Edits to a minibinder against a DUF7684 domain-containing protein

The target was a DUF7684 domain-containing protein from Pseudomonadota, possibly a single domain of it.

Target sequence: MAKCIVLRSTTPYSEEHEPLLRSVLDEQPSLFAVVGAKSQTWEDAMDWLCVHLRLGDAHSDRFCKTTSHTQETLEEVVAFAEEWCALRGLAKDIRVMEL

Starting binder sequence: NVEKYLEKKKKRNLKRLPEIAIAFLKSLKKKAEKGEASEEEREIAEKMTEEGMKEVIKKAGEIVMKEDDLSAEEVLDIIYELMLEIVRN

This is the structural model for those sequences.
């Protein structure tokens, strides 16, 4: 039941997007990969959200691995997610989100 | 090319390490002020020094350099164990 979520976004993360990140975590993904020129802002934001949740609850299970992909196509990042899953023996369950 | 992204993640973890450590100590001190800290958390909040934090960050960096695919939470867990070690020695 490992799920990889790939987000394509042309805009940087902003605080108004926090509910979106929380909704991603509600799906309990193993990987959150972001595509786009500003994708690192999204990776940083998810990483910090997960840290803050753990600081507030030492037993928090609300976290995932994150990557950002600034110079790759969506297709290349989906292939990356498939390889990521294969190396870990996970099913290739990939969901694409666009913003 | 997953290996390329593992190296990129390692560099990000090294860069963010001081910020995570500082945020964690701040959180522990707040918990201790509220009487909500565990015995171990209170010990860290009371005994941790600036020099101790520098050593925690240095040692955590050495671990992060050796490990692949650490999440930000795993980095936090490493920092916690090092904080305990440092205040007890």
């Amino acid at each position: 039941m490992a799920k990889c979520i790939v987000l394509r976004s042309t805009t940087p993360y902003s605080e108004e997007h926090e509910p979106l990140l929380r909704s991603v975590l509600d799906e309990q993904p193993s990987l959150f990969a972001v595509v786009g020129a500003k994708s690192q802002t999204w990776e940083d934001a998810m990483d910090w959200l997960c840290v803050h949740l753990r600081l507030g609850d030492a037993h928090s299970d609300r976290f995932c691995k994150t990557t950002s992909h600034t110079q790759e196509t969506l297709e290349e990042v989906v292939a990356f997610a498939e390889e990521w899953c294969a190396l870990r023996g996970l099913a290739k369950d990939i969901r694409v989100m666009e913003l | 090319n997953v290996e390329k992204y593992l190296e990129k993640k390692k560099k990000r973890n090294l860069k963010r390490l001081p910020e995570i450590a500082i945020a964690f100590l701040k959180s522990l001190k707040k918990k201790a002020e509220k009487g909500e800290a565990s015995e171990e958390e209170r010990e860290i909040a009371e005994k941790m020094t600036e020099e101790g934090m520098k050593e925690v960050i240095k040692k955590a960096g050495e671990i992060v350099m050796k490990e692949d695919d650490l999440s930000a939470e795993e980095v936090l867990d490493i920092i916690y164990e090092l904080m305990l070690e440092i205040v007890r020695n």

All structures and effects here were computed rather than measured, with each outcome resting on how a structure prediction model rated the interface.

Round 1 made the binder edits N1D and E73D, and predicted binding was about the same. In helix 4, E73 had rested against target F63, and D73 kept that contact while adding a salt bridge to target R54. Binder position 1 went from grazing target F80 and E83 to grazing only F80. The new charge pair brought no evident gain, and the starting design was retained.

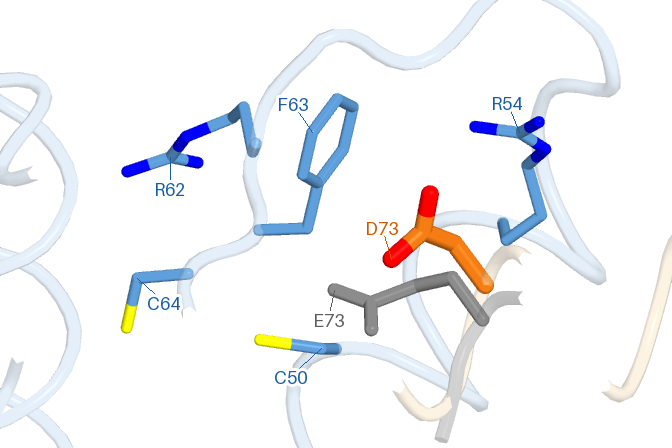
E73D near target R54 and F63, with the old side chain in gray, the new one in orange and target residues in blue. These views use one predicted model apiece and draw its polar contacts as dashes; the discussion ignores those that don't recur across predictions.

Round 2 tried F24K in helix 1, and predicted binding was much stronger. Both side chains lay against target L55, so the contacts do not explain the gain. Possibly lysine suits a partly exposed site, where its carbon chain can meet the leucine while its charged tip stays in water. This became the best design so far.

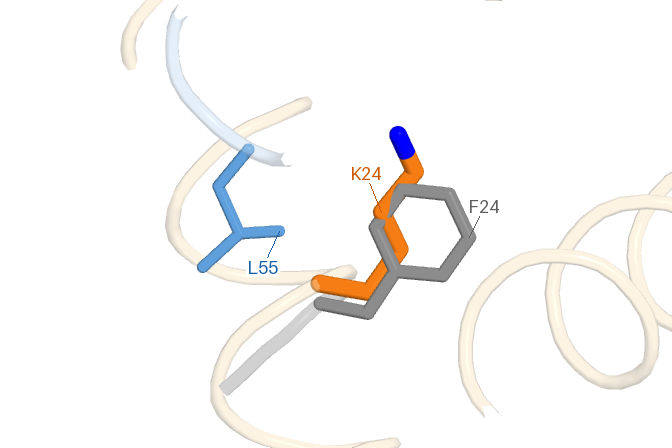
F24K beside target L55.

Round 3 combined Y5L and E74D, which scored below the best design so far. Y5, in helix 1, had hydrogen bonded to the backbone of target T66 and contacted target T67 and F80. Leucine, with no polar group to offer, kept only F80, and binder V2 also lost contact with target E83 and L87. Position 74 only brushed target K65 with either acid. The losses around position 5 seem the likelier cause, though the edits were not separated. Both were dropped.

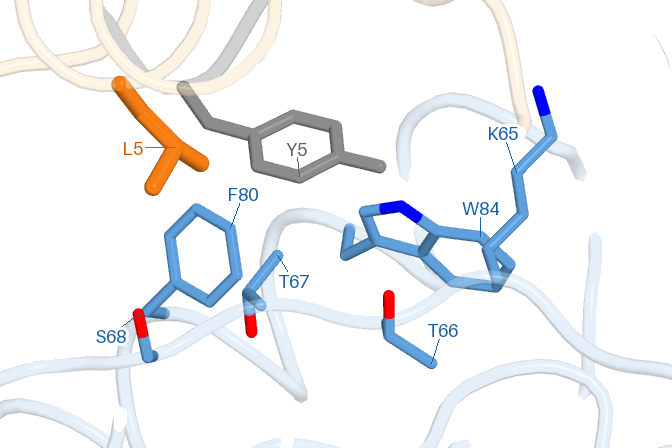
Y5L with target T66, T67 and F80 among the surrounding residues.

In round 4, E74W in helix 4 was predicted to be harmful. The glutamate had lightly touched target K65, whereas tryptophan found no lasting partner. Elsewhere, binder V2 gained contact with target W84, and binder Y5 with target H69 and E72, without rescuing the design. Losing an acid near a lysine may have mattered, as may leaving a large ring unpaired. The edit was not kept.

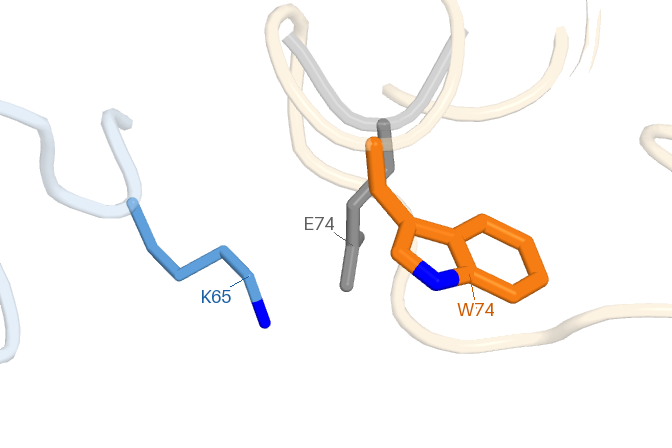
E74W and target K65.

Round 5 paired K9S with L76I, and predicted binding was much weaker. K9, in helix 1, had formed salt bridges with target E43 and D47 and hydrogen bonds with target T66. L76, in helix 4, had sat against target R54 and L55. The edited binder could not be placed reliably, leaving no new contacts to interpret. Either the lost charge or a beta-branched side chain in a snug helical site could have been responsible. Neither edit was carried forward.

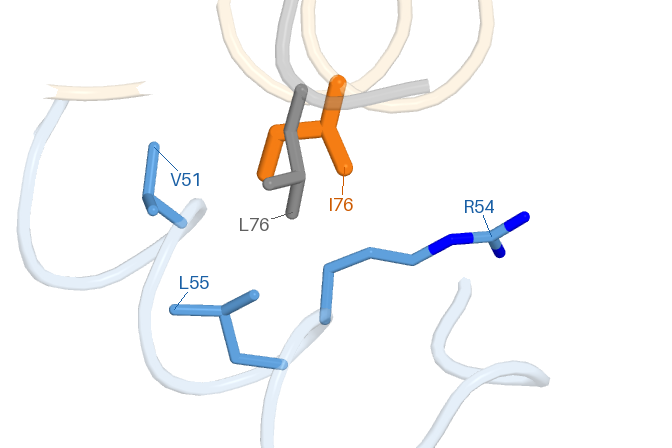
L76I next to target V51, R54 and L55.

Round 6, with N1S and E85S, scored level with the best design so far. Position 1 remained peripheral, with serine skimming target F80 where asparagine had skimmed F80 and E83. Binder position 85 had no persistent target contact in either form, which fits the lack of effect. The edits were set aside.

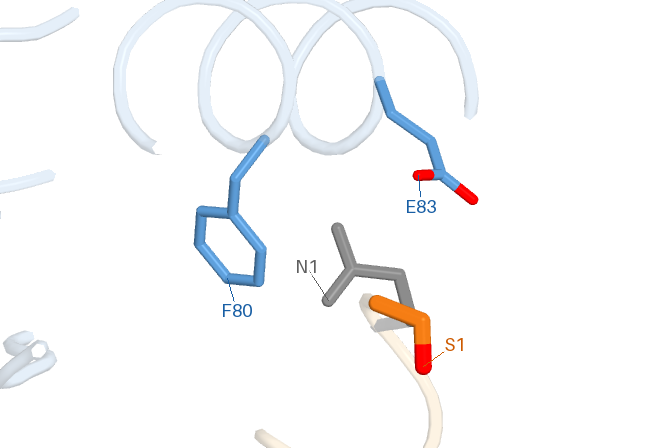
N1S near target F80 and E83.

Round 7 put S71E in the loop before helix 4 and left predicted binding essentially unchanged. Like serine, glutamate leaned on target K65, but it also brought negative charge close to target D47. Meanwhile binder Y5 gained hydrogen bonds to target H69 and E72. Favorable and unfavorable changes may have cancelled, and S71 stayed.

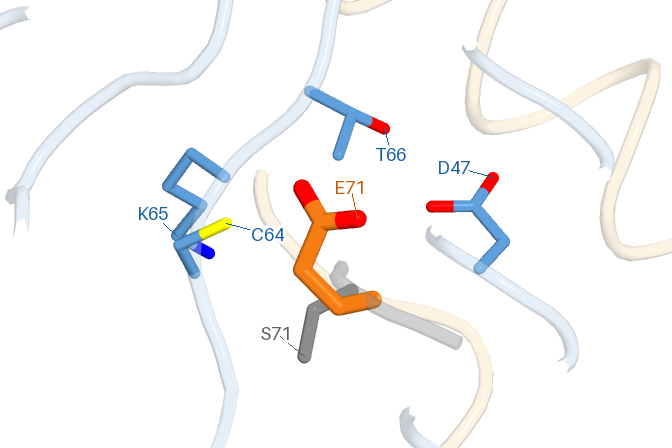
S71E with target D47 and K65.

In round 8, E19Q in helix 1 was predicted to be harmless. Acid and amide both lay against target W48, suggesting that this contact did not need the charge. Binder K8 lost a hydrogen bond to the backbone of target S68 at no apparent cost. The edit was not adopted.

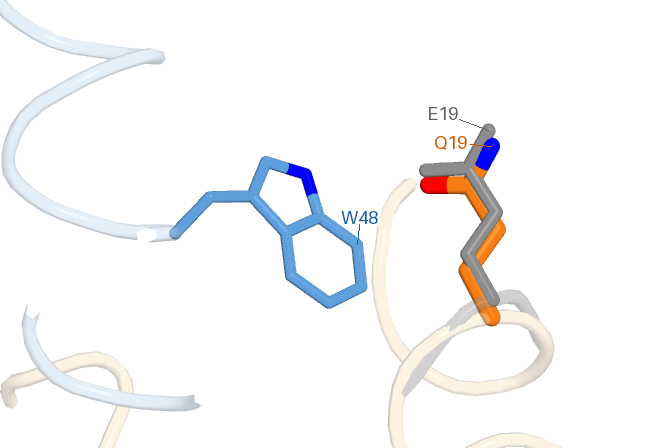
E19Q beside target W48.

Round 9 tested L76Y, which scored far below the best design so far and was discarded. Leucine had fitted against target R54 and L55, but with tyrosine the model found no dependable binding arrangement. Together with round 5, this suggested a site that needs leucine's particular size and shape, although only this round isolated the position.

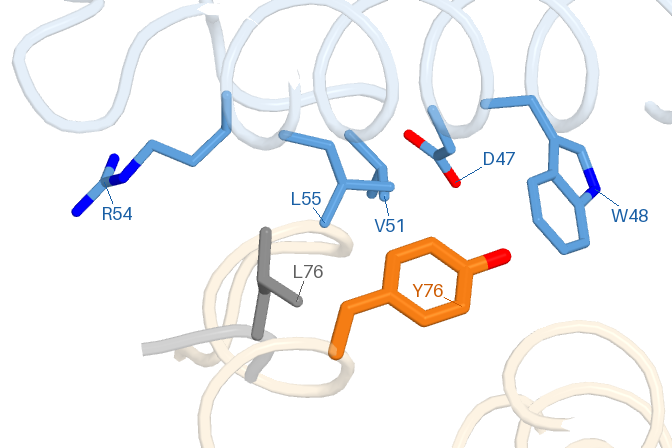
L76Y among target D47, W48, V51, R54 and L55.

Round 10 made K9N, and predicted binding held about steady. Asparagine gave up the salt bridges to target E43 and D47 and the hydrogen bonds to target T66, with nothing stable in their place. Those interactions therefore appeared dispensable, perhaps because exposed polar groups are nearly as well satisfied by water. This pointed toward L76I as the problem in round 5, though K9S was never tested alone. K9 was retained.

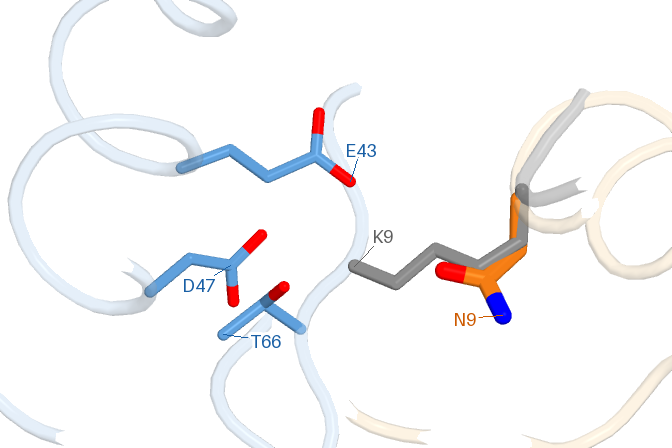
K9N facing target E43, D47 and T66.

Round 11 brought in Y5H and E19A, and the pair was predicted to be helpful. Histidine kept tyrosine's contact with target F80 and traded target T66 and T67 for packing against target H69 and hydrogen bonds to H69 and E72. A compact polar ring plausibly suits this mixed aromatic and acidic patch. A19 still touched target W48, and binder V2 gained contact with target W84. The credit could not be divided between the edits, and both joined F24K in the best design so far.

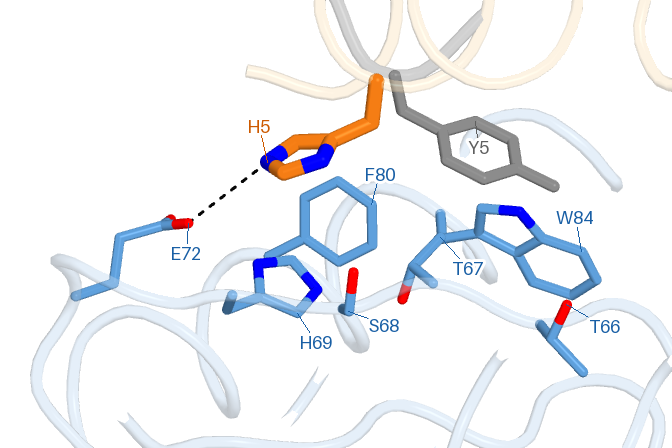
Y5H near target H69, E72, F80 and W84.

Round 12 applied N1S alone, with no real change in predicted binding. As before, faint contact with target F80 and E83 became faint contact with F80 only, and N1 was left in place.

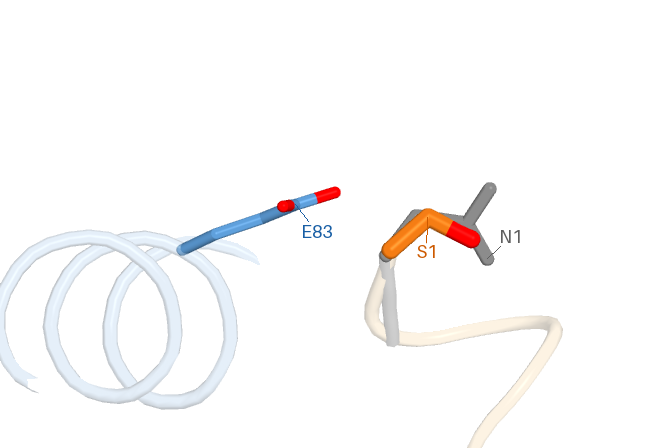
N1S and target E83.

In round 13, R12Y in helix 1 scored about even with the best design so far. Arginine had touched target Q40 and formed salt bridges with target E43, D44 and D47. Tyrosine instead rested on E43 and D44 and hydrogen bonded to D44 and D47, while binder A23 gained contact with target W48. A neutral hydrogen bond donor apparently could stand in for the charge at this acidic patch. R12 remained.

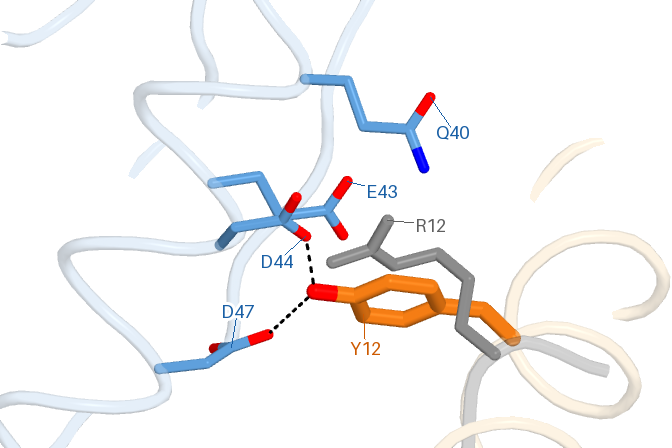
R12Y opposite target Q40, E43, D44 and D47.

Round 14 tried I20Y in helix 1, which was predicted to be neutral. Isoleucine had contacted target W48, and tyrosine reached both W48 and V51. Binder L76 also picked up target V51. There was evidently room for a ring, but the added contact brought no clear benefit and the edit was not kept.

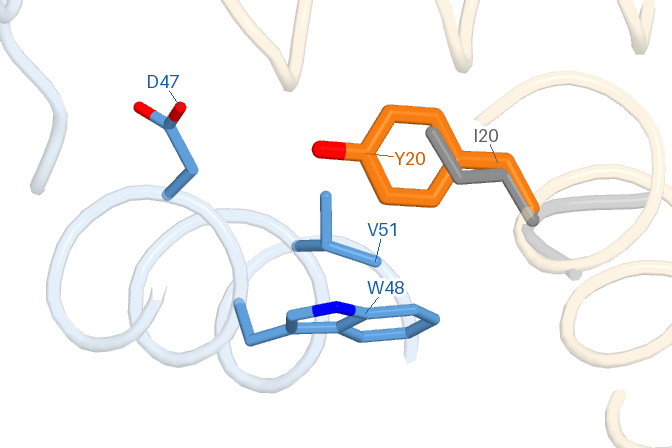
I20Y with target D47, W48 and V51.

Round 15 introduced E73V, and the design scored far above the best design so far. Glutamate had lain against target R54 and F63, and valine kept both while reaching target C50. Binder N1 also gained a hydrogen bond to target E72, and binder S27 a contact with target L55. Cysteine, phenylalanine and the carbon stem of arginine offer a largely nonpolar surface, which probably suits valine better than an acid. That reading also fits the unrewarded salt bridge of D73 in round 1. The edit was carried forward.

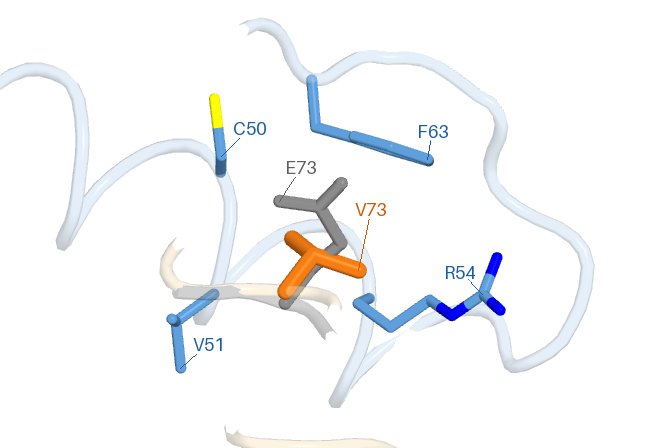
E73V among target C50, V51, R54 and F63.

Round 16 combined R12K and I20L, and predicted binding stayed much the same. Lysine kept arginine's salt bridges to target E43 and D44 but lost the one to D47. Leucine retained isoleucine's contact with target W48 and added V51. Both positions again seemed tolerant, and neither edit was adopted.

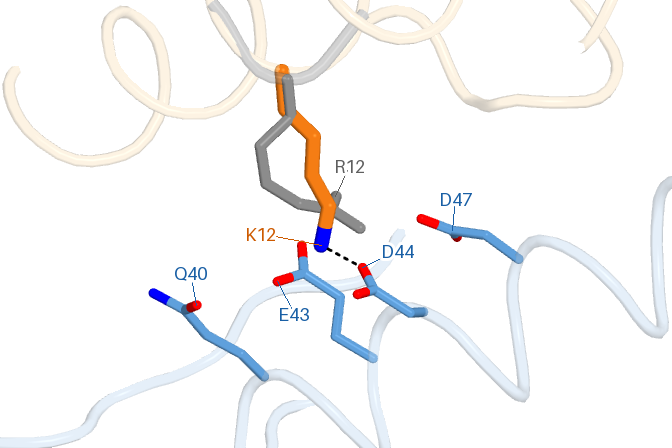
R12K near target Q40, E43, D44 and D47.

The best design overall came from round 15 and carried Y5H, E19A, F24K and E73V. Its interface was modelled with confidence, and its predicted binding was much stronger than that of the starting design.

Final binder sequence: NVEKHLEKKKKRNLKRLPAIAIAKLKSLKKKAEKGEASEEEREIAEKMTEEGMKEVIKKAGEIVMKEDDLSAVEVLDIIYELMLEIVRN

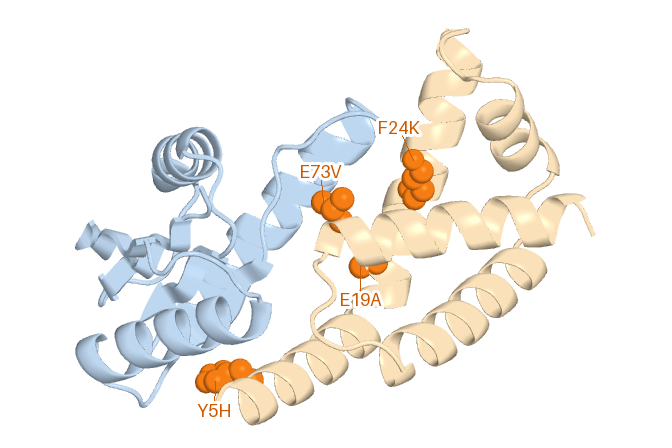
The final complex, with the target in pale blue, the binder in pale orange and side chains that differ from the start as orange spheres.

Against this target, the predictions favor closely fitted nonpolar side chains on binder helix 4: valine at 73 against target C50, R54 and F63, and leucine at 76 against target R54 and L55. On helix 1, they favor lysine over phenylalanine at 24, beside target L55. They also favor histidine at 5, facing target H69, E72 and F80, when paired with alanine at 19. Binder V2 covers the patch around target F80 and W84, and binder D69 and D77 pair with target R88 and R54 respectively, though these three were never varied.

Binder positions 9 and 12 face target acids, yet each could lose its positive charge separately without a predicted penalty, and extra bulk at 20 added nothing. The predictions argue against replacing binder L76, against tryptophan in place of binder E74 near target K65, and, less certainly, against leucine at position 5.